The target is an HPt domain-containing protein from unclassified Candidatus Dadabacteria, possibly a single domain of it: MPEKRYTKEVVYVDPDFMDLIPFFLESRHNDILNIRECIKRVDLKEAQRLGHGMKGAGGGYGFQEISRIGKGIEEAAKAGNTALIEEALGMLDEYLSVVEVVPGKSEMLD

The starting binder is a nanobody: EVQLVESGGGLVQAGGSLRLSCVASGIGASLDNMAWYRQPPGNERDWVATIIRDKTKYADSVKGRFTVSRDNAKNTLYLQMNSLEPEDTATYYCWDDDGNIWGQGTLVTVSS

This is the structural model for those sequences.
Amino acid sequence: MPEKRYTKEVVYVDPDFMDLIPFFLESRHNDILNIRECIKRVDLKEAQRLGHGMKGAGGGYGFQEISRIGKGIEEAAKAGNTALIEEALGMLDEYLSVVEVVPGKSEMLD
Amino acid sequence: EVQLVESGGGLVQAGGSLRLSCVASGIGASLDNMAWYRQPPGNERDWVATIIRDKTKYADSVKGRFTVSRDNAKNTLYLQMNSLEPEDTATYYCWDDDGNIWGQGTLVTVSS
Repeated sequence: MPEKRYTKEVVYVDPDFMDLIPFFLESRHNDILNIRECIKRVDLKEAQRLGHGMKGAGGGYGFQEISRIGKGIEEAAKAGNTALIEEALGMLDEYLSVVEVVPGKSEMLD
Repeated sequence: EVQLVESGGGLVQAGGSLRLSCVASGIGASLDNMAWYRQPPGNERDWVATIIRDKTKYADSVKGRFTVSRDNAKNTLYLQMNSLEPEDTATYYCWDDDGNIWGQGTLVTVSS
């Protein structure tokens, strides 16, 4: 069996954010689609920009793993390494499929 | 390509007010799902306020003092900041969640 990178991921987010989380996660799914299009047309500058934005947004919402993946995409795109971008997109897709969001005090947000 | 440009930052005394603007430009620009963040010197970017359609949410530290609004005709998001405190000193960023776009930021310095 292929190894799974994520099995159970729980993120505690500020209750004030809970109404926003579905929209935030939907935008991350759109990022996957958009970055794949960037790879197809070899627009790695745009892929880098999208990764940078994801890095910042993930930290703001308390999704440290999304920030880590966004940083990875940004760095891979800067290096011209499309294989690493594809790997990071796979990680993001898997993460989004298993992440559970619970209202509570985030260790990252205080 | 969509771009966000913040403005209105500056030096202000504690207790004062500032209004920040974030102008969205480019084809497909939308203000439906927008937020303000701030990055205090030497710290990470903190969430400040969000507006989604007709709903707004605020961080506890700014609730009652800050108001987010938008003017769709001008493609502009606003952050009205009242009763400013030195702890509000930061670079303020607007963010378009739909496009995953950050502005370049505008610096707000609150002196005692």

The site spans target helices and loops, with hydrophobic residues (F17, L20, F24, Y61), charged ones (D16, R28, D31, R49) and a glycine-rich stretch from G53 to G60. Numbering runs sequentially along each chain, without an antibody scheme, and every change is to the binder. All structures and effects on binding here come from computation rather than experiment.

## Round 1

D97→E and D98→S lengthen one CDR3 acid and remove its neighbor's charge. The starting design has no reliable placement on the target, so its residues' contacts are unknown. The pair is expected to hurt binding and is dropped.

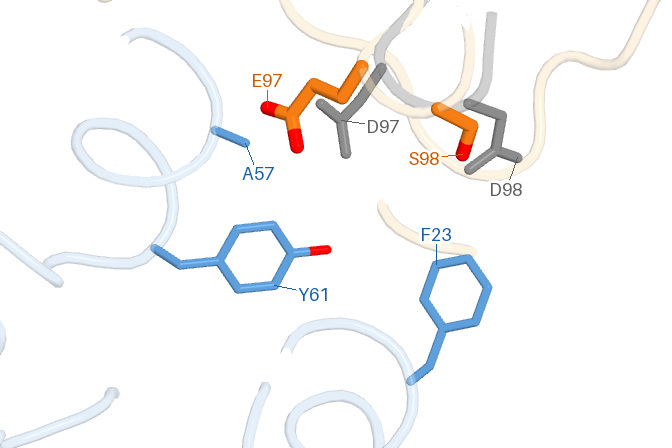
D97→E and D98→S near target F23, A57 and Y61, with the old binder overlaid on the new pose, old side chains gray, new ones orange and target residues blue. Here and below, any dashes link polar atoms that lie close in one sampled model; a bond that most other predictions lack is treated as absent in the text.

## Round 2

R53→S and K57→H replace two basic CDR2 residues with shorter polar ones. This is expected to hurt, and the binder's position stays too uncertain to suggest why.

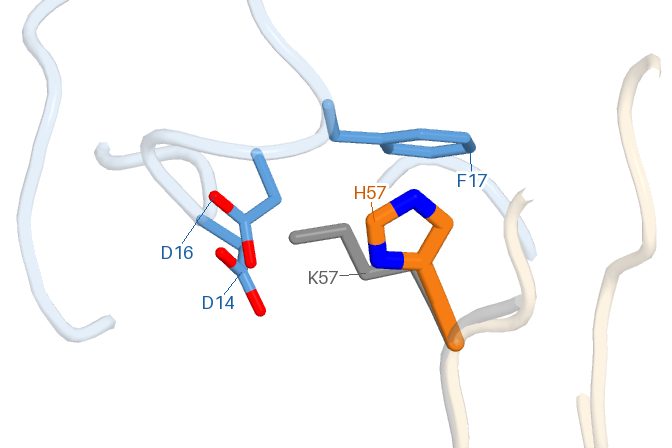
K57→H in overlay, near target D14, D16 and F17.

## Round 3

I52→F puts an aromatic ring in CDR2, while D97→M trades a CDR3 charge for a flexible, nonpolar chain. Together they are expected to hurt, and no dependable interface emerges.

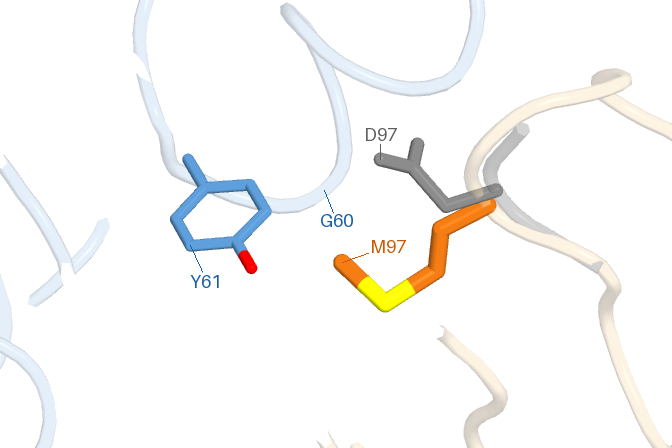
D97→M in overlay, beside target G60 and Y61.

## Round 4

Y58→F removes a hydroxyl from CDR2, and D97→Y adds a large ring to CDR3. The combination is expected to hurt, with the pose still unresolved.

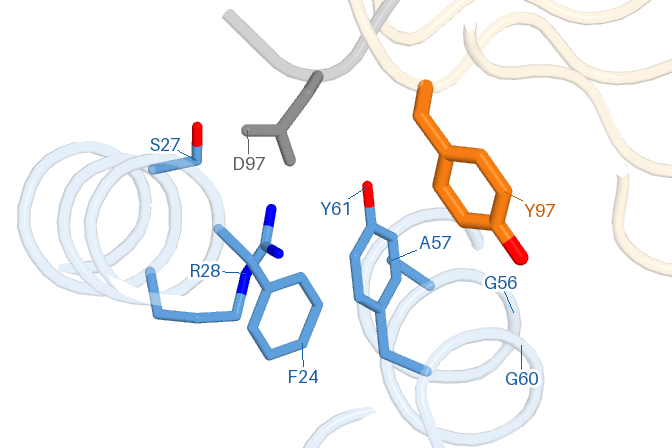
D97→Y with target F24, S27, R28 and Y61.

## Round 5

D97→F and D98→K turn the adjacent CDR3 acids into an aromatic and a basic residue. These changes are expected to hurt, and they yield no trustworthy contacts.

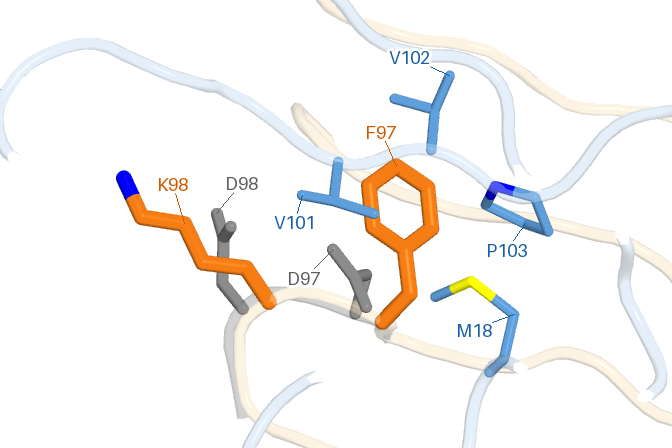
D97→F and D98→K in overlay, near target M18, V101, V102 and P103.

## Round 6

R53→D reverses a CDR2 charge, and D97→Q replaces the CDR3 acid with a neutral amide. The pair is expected to hurt, so the starting sequence remains the working design.

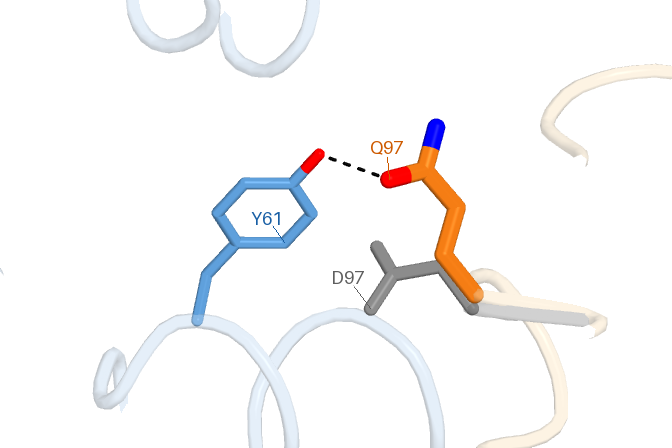
D97→Q in overlay, beside target Y61.

## Round 7

R53→E reverses the same CDR2 charge with a longer acid, while N100→G removes a CDR3 side chain and loosens the backbone. This is expected to hurt, for reasons the uncertain structure cannot show.

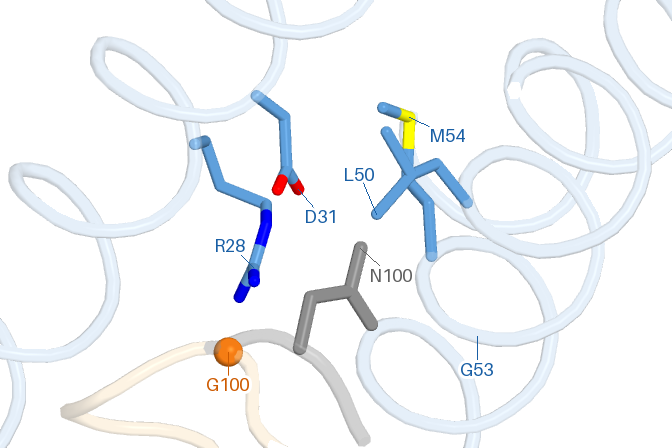
N100→G with target R28, D31, L50, G53 and M54.

## Round 8

I52→W adds a bulky indole to CDR2, and W95→V takes one from CDR3. The exchange is expected to hurt, and the binder still lacks a convincing placement.

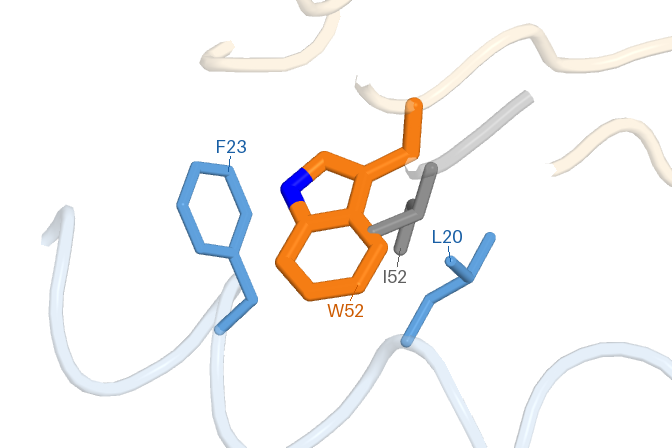
I52→W near target L20 and F23.

## Round 9

N33→D makes a CDR1 amide acidic, and N100→Y swaps a CDR3 amide for an aromatic ring. Jointly they are expected to hurt, with no reliable contacts to interpret.

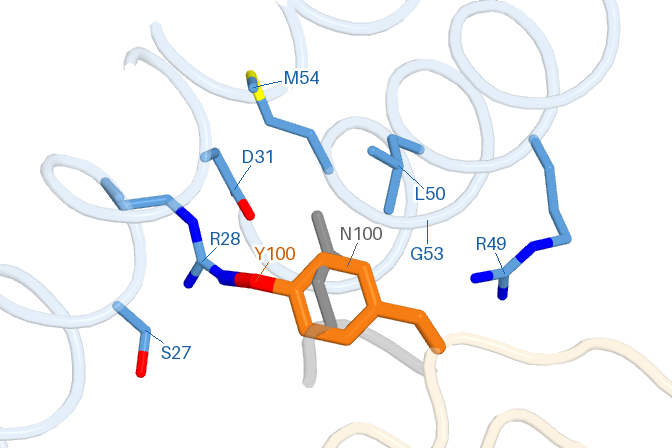
N100→Y with target R28, D31, R49 and L50.

## Round 10

Y58→R adds positive charge to CDR2, while N100→S shortens a polar CDR3 residue. The pair is expected to hurt and, like those before it, is set aside.

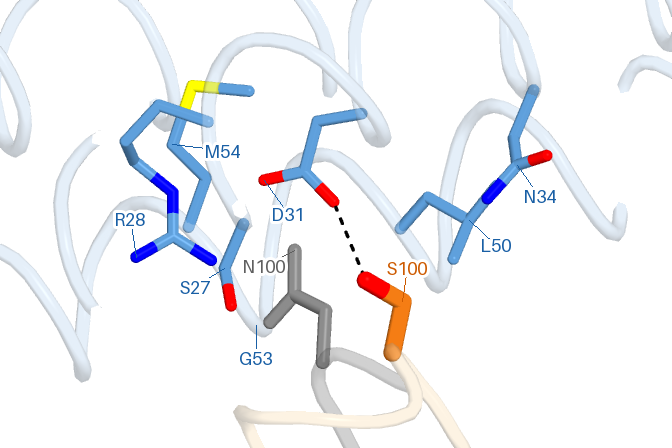
N100→S with target R28, D31, L50 and M54.

## Round 11

I52→W enlarges the CDR2 side chain, and D97→A trims the CDR3 acid to a methyl group. Neither original residue has known contacts. The pair is expected to help greatly, and both changes enter the working design.

The model now places the binder with confidence. Its W52 rests against target F17 and L20, while its A97 meets target F24 and forms a backbone hydrogen bond with target R28. A broad indole plausibly covers the hydrophobic patch well, and alanine may fit beside the phenyl ring without burying a charge.

Neither change earns the credit alone. W52 also appeared in round 8, so any benefit seems to depend on having A97, keeping W95, or both. The earlier replacements at 97 were all larger than alanine, but each came with a second change.

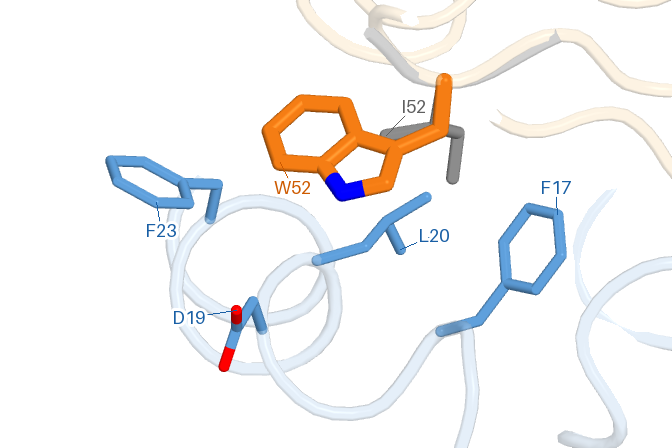
I52→W in overlay, with target F17, D19, L20 and F23.

## Round 12

N33→F and K55→Y bring aromatic rings into CDR1 and CDR2. Binder N33 touches target L20 and Y61, hydrogen bonding to the latter. Binder K55 lies against target D16 and F17 and hydrogen bonds to the D16 backbone.

The changes are expected to hurt badly and are discarded. The pose becomes uncertain again, perhaps because the rings crowd the interface or cannot reproduce those hydrogen bonds. Either change could be responsible.

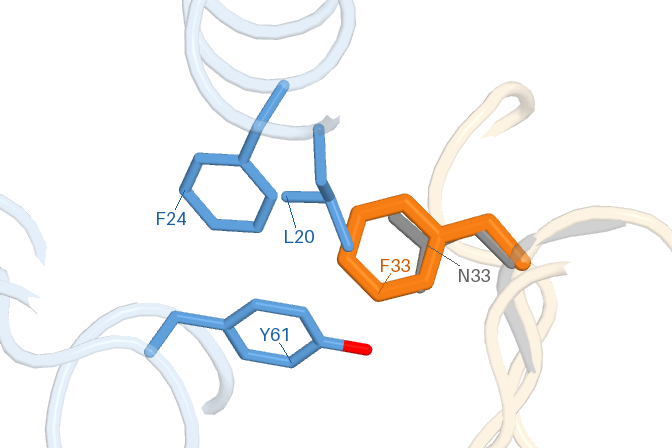
N33→F laid onto the earlier design's pose, with target L20, F24 and Y61.

## Round 13

T56→L makes one CDR2 position more hydrophobic, and Y58→H gives another a smaller ring. The old residues only graze the target, T56 at F17 and Y58 at D110. This pair is expected to help and is carried forward.

Neither new side chain holds a steady contact, but the interface shifts elsewhere. Binder W95 and N100 gain hydrogen bonds to the backbone of target G53 and M54, respectively, and binder W102 settles against target G56. In the framework, E44 loses its salt bridge to target K55, and R45 leaves target H52. The benefit may therefore be indirect, arising from how the nanobody sits on the glycine-rich stretch.

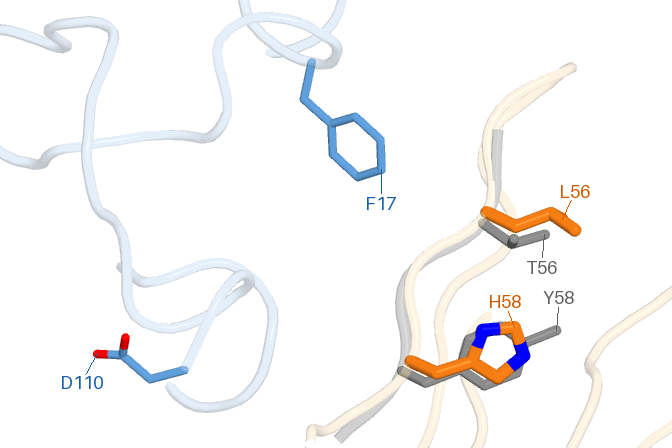
T56→L and Y58→H with target F17 and D110.

## Round 14

A97→P and D98→A stiffen CDR3 and remove a charge. Binder A97 contacts target F24 and bonds through its backbone to target R28, whereas binder D98 just brushes target S27 and R28.

The pair is expected to hurt severely and is not kept. No dependable pose remains. Proline restricts the backbone and lacks an amide hydrogen, so it may distort the loop, although losing D98 could also matter.

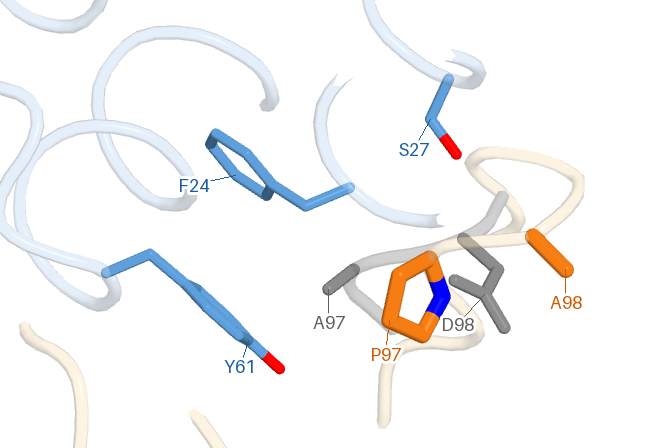
A97→P and D98→A with target F24, S27 and Y61.

## Round 15

K57→E reverses a CDR2 charge, and I101→F enlarges a CDR3 residue. Binder K57 lies against target D14, F17 and L109 and forms a salt bridge with D14. Binder I101 scarcely reaches target R49.

These changes are expected to hurt greatly, leaving the working design as it was. The model can no longer place the binder reliably. Repulsion between the new glutamate and target D14 and D16 is a plausible cause, though the added ring may contribute.

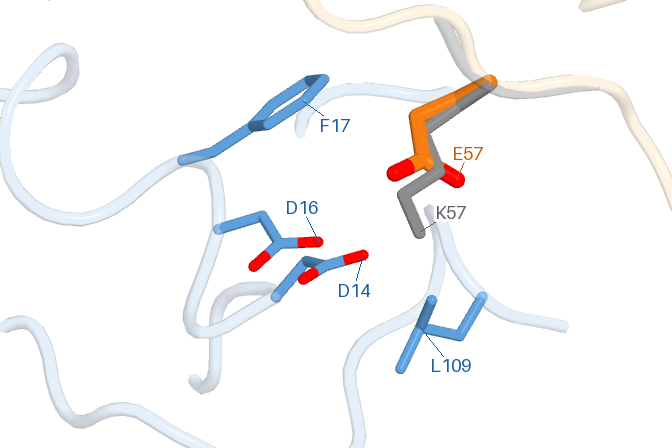
K57→E laid onto the earlier design's pose, with target D14, D16, F17 and L109.

## Round 16

T50→I replaces a small polar CDR2 residue with a larger nonpolar one, and G99→R adds a long basic side chain to CDR3. Binder T50 touches target Y61, while G99 has no consistent partner. The changes are expected to help, and both are kept.

Binder I50 now reaches target F17 and G60 as well as Y61, while R99 makes no lasting contact. Binder K57 gains a hydrogen bond to the target G60 backbone but loses its salt bridge to target D14 and its contact with L109. Binder N33 keeps its hydrogen bond to target Y61 but no longer packs against it. Fuller hydrophobic packing by I50 is a reasonable explanation, although its effect cannot be separated from that of R99.

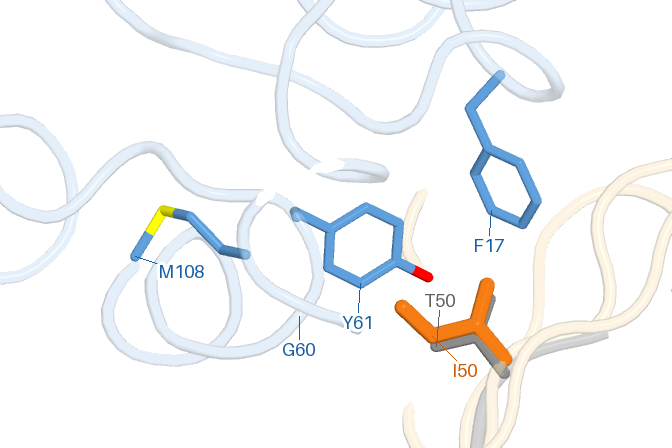
T50→I with target F17, G60, Y61 and M108.

## The resulting design

The best design carries T50→I, I52→W, T56→L, Y58→H, D97→A and G99→R. Its interface is confidently modelled, and it is predicted to bind far better than the start.

Its sequence is: EVQLVESGGGLVQAGGSLRLSCVASGIGASLDNMAWYRQPPGNERDWVAIIWRDKLKHADSVKGRFTVSRDNAKNTLYLQMNSLEPEDTATYYCWDADRNIWGQGTLVTVSS

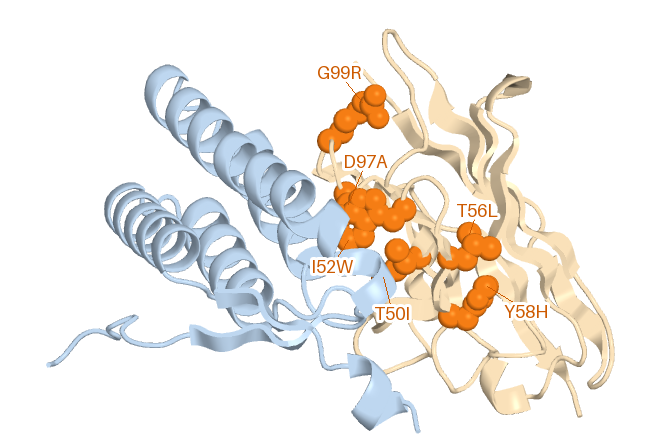
The whole final complex, with the target pale blue, the binder pale orange and side chains that differ from the start as orange spheres.

## What the predictions favor

The predictions favor hydrophobic cover for target F17, L20, F24 and Y61: isoleucine at binder position 50, tryptophan at 52, and small alanines at 35 and 97. The target's glycines leave its backbone accessible to flat aromatic side chains, supplied by binder W95 and framework Y37, W47 and W102.

Polar binder residues complete the modelled interface. N33 hydrogen bonds to target Y61, while K55 and K57 reach the target backbone at D16 and G60. N100 bonds to target D31 and R49 and to the backbone of L50 and M54. Binder positions 56, 58 and 99 accept changes without holding the target directly.

Because every change came in a pair, the cautions are tentative. The predictions disfavor large residues or proline at binder position 97, aromatic rings at 33 and 55, an acid at 57, and replacing R53, W95 or N100.